Engineer: The target is a DinB-like domain-containing protein from Bacillales.

Target sequence: MSEKEQLLSEYGEWIDRVKELADRDETLWSTPLAEGKWTVREVVCHIFRWDEYFFAEAIEKIARGEAPTSEHLNYDEFNENARDYAKASTTEDLVRQTIAAREQLIEAIRSMPEDVYDGDYTDKDGHPFKVAQFIKDFIWHDKHHLRQLELIG

Starting minibinder: MESLFELAERFSSKGWYAVVIILDFADDYRIDNPGDEEAMAEYARAMAYLREKYPDLFDERYQ

The two are predicted to dock like this:
């Protein structure tokens, strides 16, 4: 299995965990990951909204042979908007959207020719962007939250 | 064992998206160590470093 295929397999583990959460009741979804932290619902939505952003502003564009347009933004405001979205969404809709957003990223990356995948890009802020490093960093982010989820059962 | 500041340094070298990731972790670090003066000092040090390197992530001009 190539490094790319191995990374995409790991990146897809989030989908498996969301499918497992989909079978859980609303009590779990409303449970903070720990005292003073976001709820399960809010964390799931948080990951979904960032997946949605980076698909649109980076991965889809790179897959089309264009430069990423991702740029810094007010991260506190972005995350609070994700919390508001979570409040307005049913669990069923959020599960569906979260899975679709990650599947979309994975399929776009899988379909990239090797030279596109391995390319050196510069985002709109002038920072380097590497597809493989992007995947690794967001796997790390997923695992951080998944460890918290495991602690609540 | 990597301290919060060391994590901030390592992730910040990767660009702004990685700073967003470590800011998320740093918030949990703060919450996980309530009343711990040493942990709060470490948190403040990491945040000061990130703010200096990526001031635009903390730009208050846009509400």
């Amino acid at each position: 299995m190539s490094e790319k295929e191995q990374l995409l397999s790991e990146y897809g583990e989030w989908i498996d965990r969301v499918k497992e959460l989909a079978d859980r009741d609303e009590t779990l979804w409303s449970t903070p990951l720990a005292e003073g932290k976001w709820t399960v619902r809010e964390v799931v939505c948080h990951i979904f909204r960032w997946d949605e952003y980076f698909f649109a502003e980076a991965i889809e564009k790179i897959a089309r042979g264009e430069a990423p347009t991702s740029e810094h933004l007010n991260y506190d405001e972005f995350n609070e908007n994700a919390r508001d979205y979570a409040k307005a969404s049913t669990t069923e809709d959020l599960v569906r959207q979260t899975i679709a957003a990650r599947e979309q990223l994975i399929e776009a990356i899988r379909s990239m020719p090797e030279d596109v995948y391995d390319g050196d890009y510069t985002d709109k802020d002038g920072h380097p962007f590497k597809v493989a490093q992007f995947i690794k960093d967001f796997i790390w982010h997923d695992k951080h939250h998944l460890r918290q989820l495991e602690l609540i059962g | 064992m990597e301290s919060l500041f060391e994590l901030a340094e390592r992730f910040s070298s990767k660009g702004w998206y990685a700073v967003v990731i470590i800011l998320d972790f740093a918030d949990d670090y703060r919450i996980d160590n309530p009343g711990d003066e040493e942990a709060m000092a470490e948190y403040a040090r990491a945040m000061a470093y990130l703010r200096e390197k990526y001031p635009d992530l903390f730009d208050e001009r846009y509400q």

Analyst: All structures and outcomes here are computed predictions, not measurements.

Engineer: The first step is W16Q+Y17Q+D56K. Binder W16 and Y17 lie against target aromatics, including W50, F54 and F138, while D56 touches target H72.

Analyst: Predicted affinity falls. Q16 makes new hydrogen bonds and K56 pairs with target D125, but these probably cannot replace the lost aromatic packing.

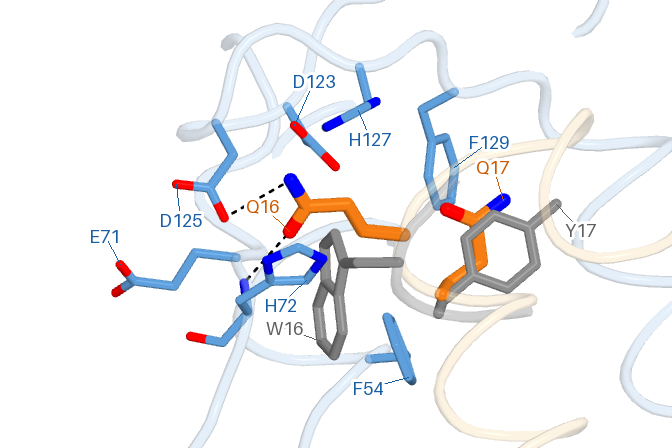
W16Q and Y17Q near target F54, H72 and F129, with old side chains gray, new ones orange and target residues blue. In every panel, a dashed line is a polar contact in that particular model; the text counts only contacts that most of the models share.

Engineer: What about L23F+D28S? L23 rests on target Y75; D28 forms a salt bridge with target K37 and hydrogen bonds with H144 and Q148.

Analyst: The pair is expected to hurt. F23 still meets Y75, but S28 loses the salt bridge and H144, perhaps because it is short and neutral.

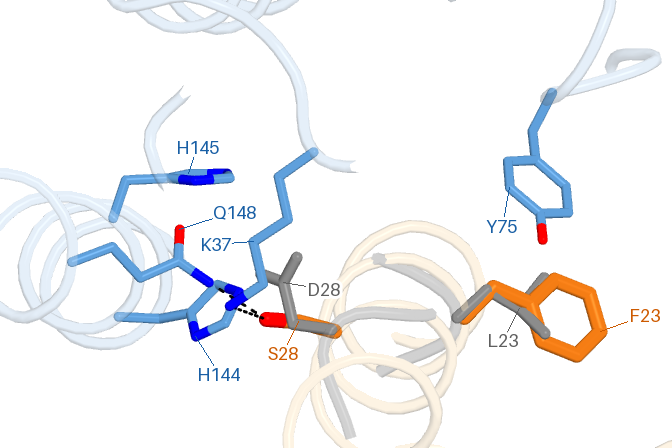
L23F and D28S beside target K37, Y75, H144 and Q148.

Engineer: And F11K+V20F? F11, in the first helix, touches target W140; V20, in the second, touches target W50 and Y75.

Analyst: It is far less likely to bind, by the model. No reliable pose emerges, so crowding by F20 or lost packing at 11 are only guesses.

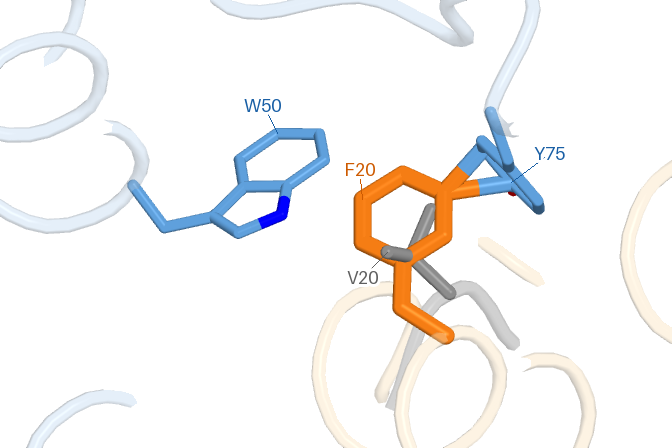
V20F with target W50 and Y75.

Engineer: Next is D24E+F25L+D56E. D24 hydrogen-bonds to target H46, H141 and H145, F25 lies on target W140 and H144, and D56 on H72.

Analyst: It is predicted to bind worse. All those partners remain, so the contacts don't explain it.

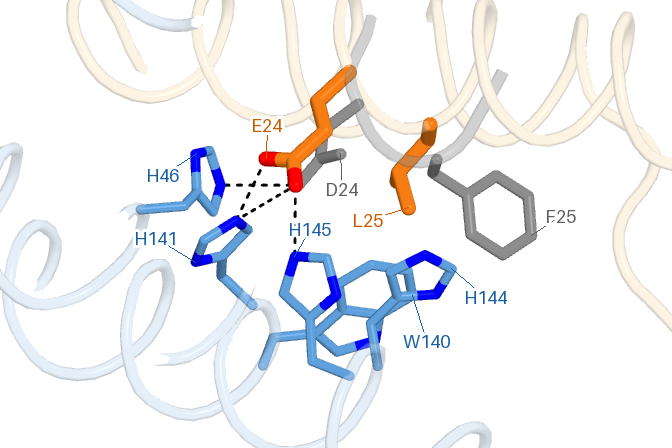
D24E and F25L near target H46, W140, H141, H144 and H145.

Engineer: Take W16L+I21A. W16 spans target W50, Y53, F54 and H127 and hydrogen-bonds to D123; I21 contacts target D137, F138, W140 and H141.

Analyst: Predicted affinity is lower. Of those partners, L16 keeps only F54, and A21 keeps W140 and H141. Leucine may be too small for tryptophan's site, though both edits remove surface.

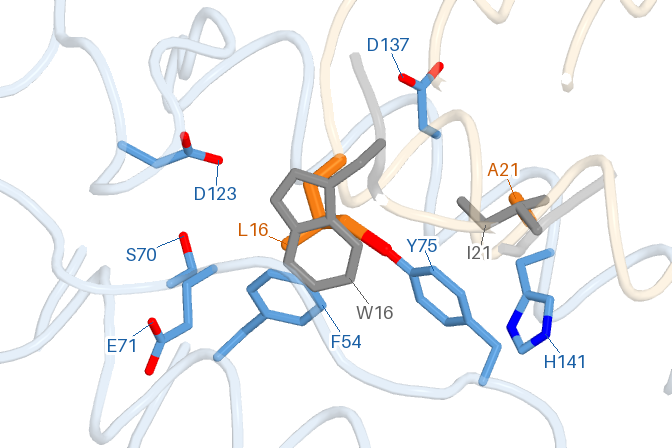
W16L and I21A near target F54, D123, D137 and H141.

Engineer: How about L23M+D56H, where the old residues touch target Y75 and H72 respectively?

Analyst: Predicted affinity is essentially unchanged. Both keep their partners, suggesting some tolerance. The starting design remains the incumbent.

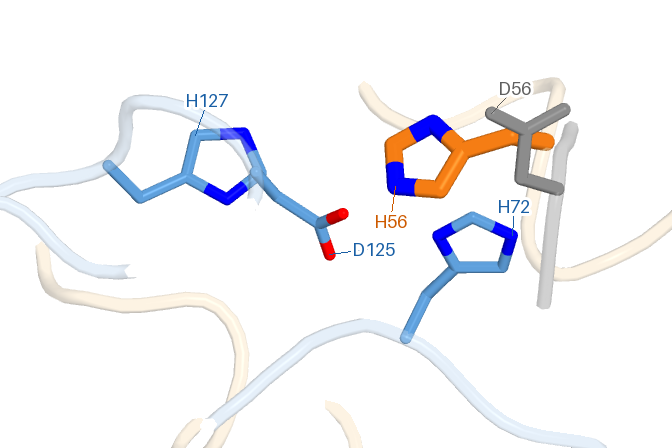
D56H beside target H72, D125 and H127.

Engineer: Now K14H+V20I+F25L. K14 forms a salt bridge with target D137, V20 meets target W50 and Y75, and F25 covers W140 and H144.

Analyst: Predicted affinity rises, and all three edits enter the incumbent. H14 hydrogen-bonds to D137 and touches target Q133, I20 also reaches target F54, and L25 keeps only W140. Isoleucine's extra carbon may fill space among the rings, but no edit is isolated.

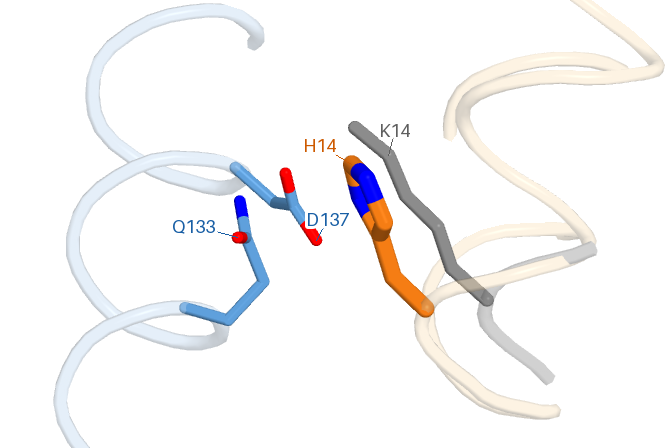
K14H with target Q133 and D137.

Engineer: Then I21A+L25V? I21 sits against target D137, F138, W140 and H141, and L25 against W140.

Analyst: This is predicted to bind better and becomes the incumbent. A21 retains F138 and H141, while V25 touches W140 and H144. Binder A18 and I22 now reach target D137 and W140, so smaller side chains may let the helix settle closer. I21A fared differently alongside W16L, so context matters.

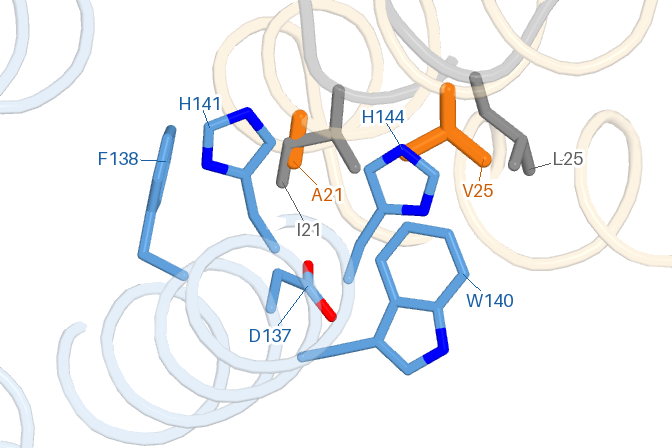
I21A and L25V among target D137, F138, W140, H141 and H144.

Engineer: Consider G15A+A21T+D24P. G15 grazes target P128, A21 touches target F138 and H141, and D24 bonds to the target's H46, H141 and H145.

Analyst: Predicted affinity falls sharply. A15 changes little and T21 adds target D137, but P24 loses every histidine hydrogen bond. Proline also disrupts helices, making it the likeliest culprit.

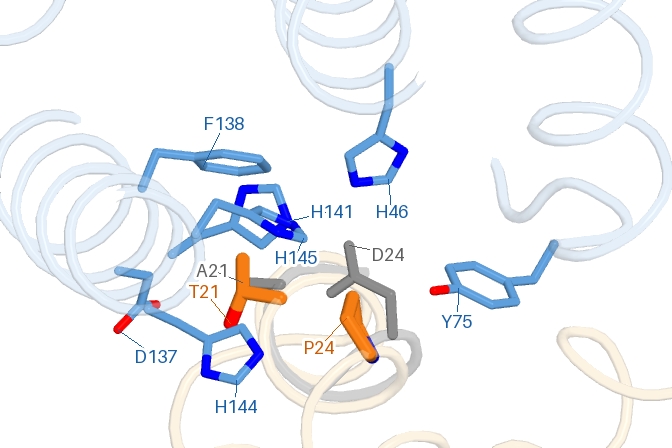
D24P and A21T near target H46, F138, H141 and H145.

Engineer: What of Y17F+I20M? Y17 contacts target F54, F129, Q133, F134 and F138; I20 contacts target W50, Y75 and F138.

Analyst: It is predicted to bind about as well, and the incumbent stays. F17 keeps those neighbors and adds target D137, while M20 loses F138. The tyrosine hydroxyl seems dispensable, unless the edits offset each other.

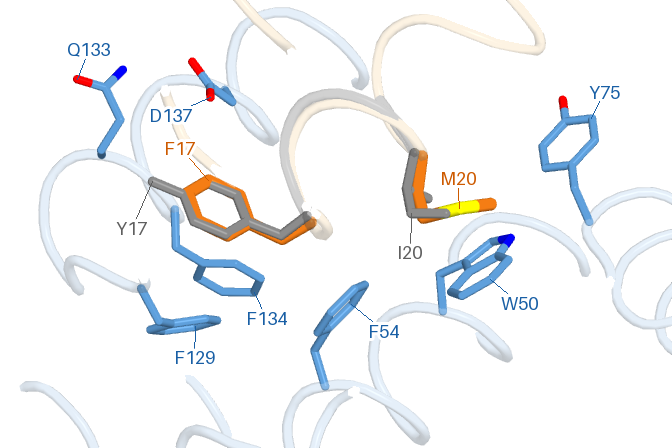
Y17F and I20M among target W50, F54, Y75, F129 and F134.

Engineer: Next, Y17R+D56A+L57M. Y17 sits among target aromatics; in the binder's loop, D56 touches target H72 and L57 bonds backbone to backbone with target Y75.

Analyst: These are expected to hurt badly. R17 pairs with target D137 and the loop contacts persist, but binder I20 and A21 lose target F138. That looser packing may contribute.

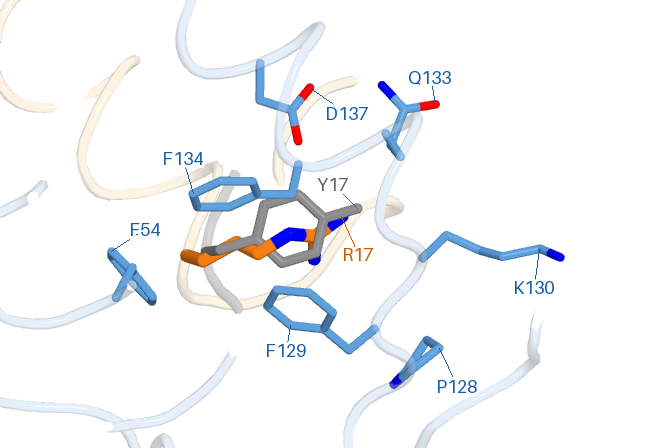
Y17R near target F54, F129, F134 and D137.

Engineer: And D24E+Y54L? D24 holds the target histidines, and binder Y54 leans on target H127.

Analyst: Predicted affinity is much lower. E24 keeps the histidine bonds, L54 scarcely reaches H127, and binder I20 and A21 again lose target F138. The longer acid might displace the helix, though Y54L could also matter.

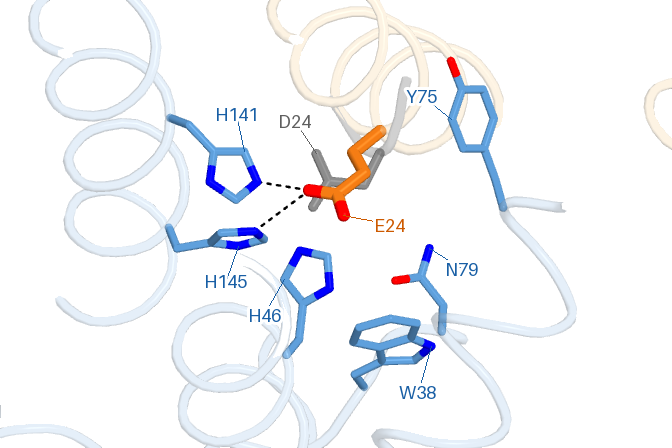
D24E with target H46, Y75, H141 and H145.

Engineer: Take F11G+I31L+Y62F. F11 contacts target D137 and W140, I31 touches target K37, and Y62 brushes target N74 and E77.

Analyst: The variant is less likely to bind, by the model. L31 keeps K37 and F62 stays peripheral, but G11 makes no stable contact. Removing the ring from W140 is a plausible cause.

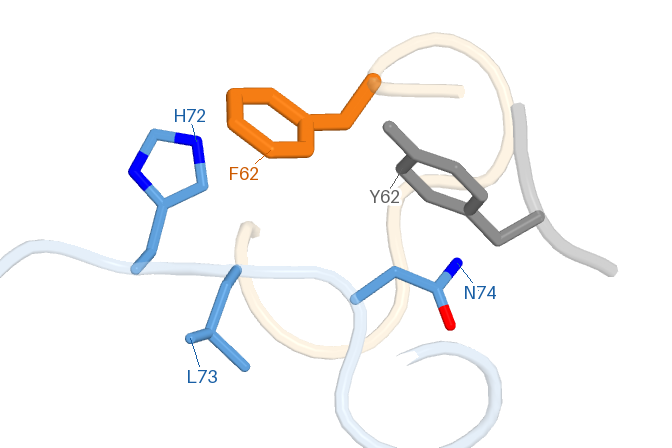
Y62F near target H72, L73 and N74, with the old binder laid onto the new pose.

Engineer: What about Y17D+D24E? Y17 lies by target F54, F129, F134 and F138, and D24 by the target histidines.

Analyst: It is predicted to bind far worse. E24 keeps the histidine bonds, but D17 loses F134 and F138 and sits near target D137, probably causing repulsion. Every variant with D24E has lost ground, though always with other edits.

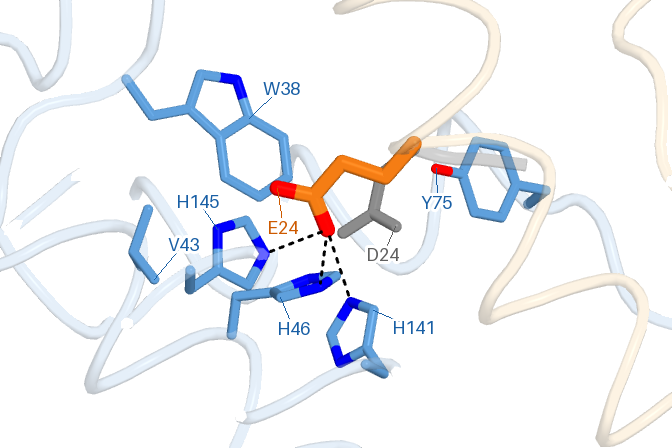
D24E beside target W38, H46, H141 and H145.

Engineer: Now A18L+D28E. A18 touches target D137; D28 touches target K37 and hydrogen-bonds to H144 and Q148.

Analyst: Predicted affinity falls steeply, and the model finds no trustworthy pose. Both edits lengthen side chains, so crowding is possible, but there are no contacts to check.

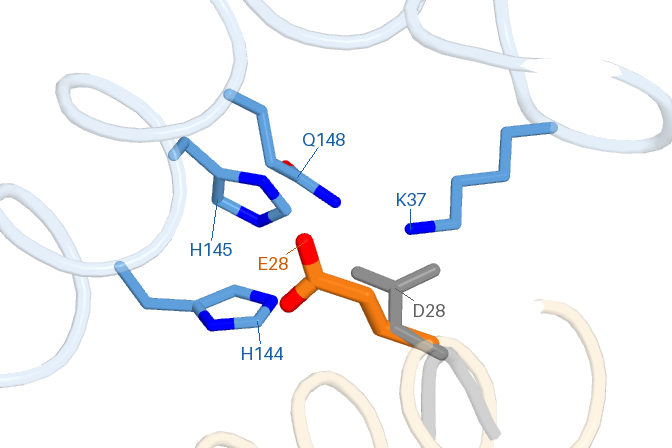
D28E near target K37, H144 and Q148, with the variant laid onto the earlier design's pose.

Engineer: And D28L+Y62F? D28 bonds to target H144 and Q148, while Y62 only skims target N74 and E77.

Analyst: This is much less likely to bind, by the model. L28 touches only target K37, and leucine cannot supply aspartate's hydrogen bonds. The binder's loop also loses backbone bonds to target N74 and Y75, so the damage may be shared.

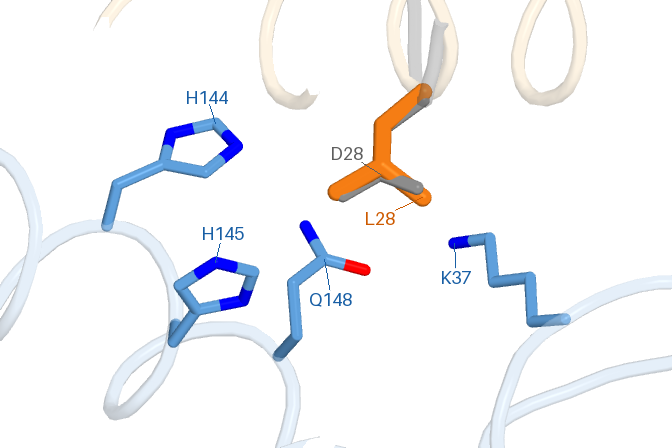
D28L with target K37, H144, H145 and Q148.

Engineer: Consider Y17R+D32N+D56E. Y17 occupies its aromatic site, D32 forms a salt bridge with target K37, and D56 touches target H72.

Analyst: Predicted affinity holds roughly level, so nothing carries forward. R17 now reaches target A58 and the backbone of T69, N32 hydrogen-bonds to K37, and E56 bonds to target L73 and H127 despite nearby D125. Arginine's effect apparently depends on its placement and accompanying edits.

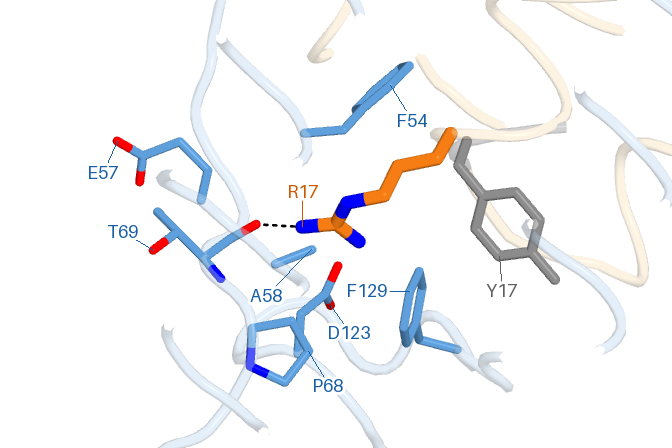
Y17R near target F54, A58, T69 and F129.

Engineer: How about Y17F+A18S? Y17 contacts target F54, F129, Q133, F134 and F138, and A18 rests against target D137.

Analyst: Predicted affinity is higher, making this the incumbent. F17 shifts toward target Y53, E57, A58 and P68 while keeping F54, F129 and F134, and S18 hydrogen-bonds to D137. Y17F gave no gain alongside I20M, so the serine or the combination may be responsible.

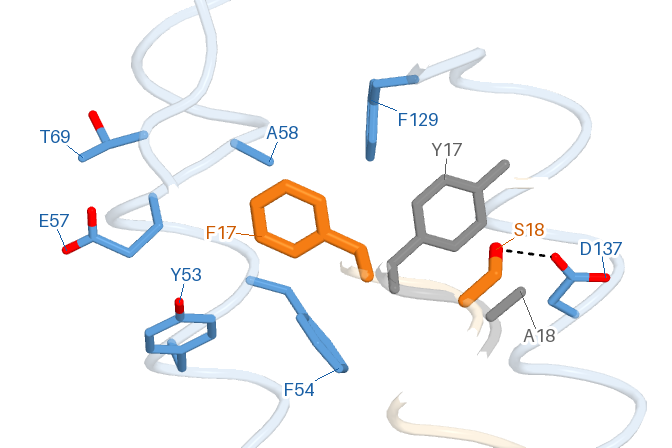
Y17F and A18S among target Y53, F54, A58, F129 and D137.

Engineer: Which design is best overall?

Analyst: That one, carrying K14H+Y17F+A18S+V20I+I21A+F25V. It is predicted to bind far better than the start, with a confidently modelled interface.

Final sequence: MESLFELAERFSSHGWFSVIAILDVADDYRIDNPGDEEAMAEYARAMAYLREKYPDLFDERYQ

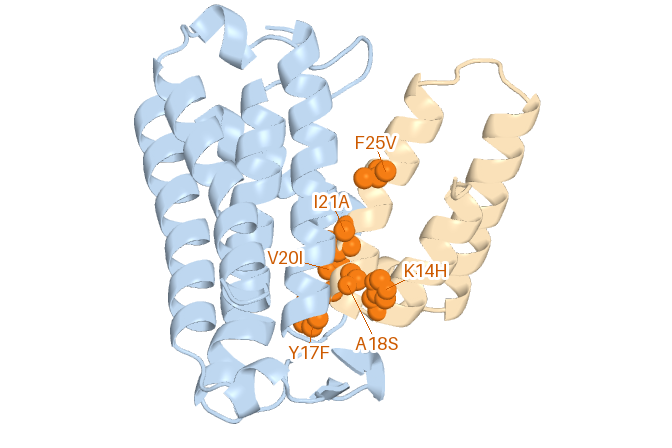
The whole final complex, target pale blue and binder pale orange, with side chains that differ from the start as orange spheres.

Engineer: What does this target want from a binder?

Analyst: The predictions favor an interface carried mainly by the binder's second helix. It has large aromatics at 16 and 17 near target Y53, F54, H127 and F129, and a medium hydrophobic residue at 20 against target W50 and F138. Small residues at 21 and 25 suit the target's F138, W140 and H141 surface, with binder F11 also covering W140.

They also favor hydrogen-bond donors at 14 and 18 for target D137, aspartate at 24 for the target's H46, H141 and H145, and aspartate at 28 for its H144 and Q148. The binder's tail adds backbone bonds to target L73 and Y75, and positions 23 and 56 appear more forgiving.

They disfavor shrinking W16, removing the ring at 11, placing an acid at 17 and replacing either aspartate, even with glutamate. Bulky residues at 18 or 20 look risky. Since the edits came in groups, each single-position preference remains an inference.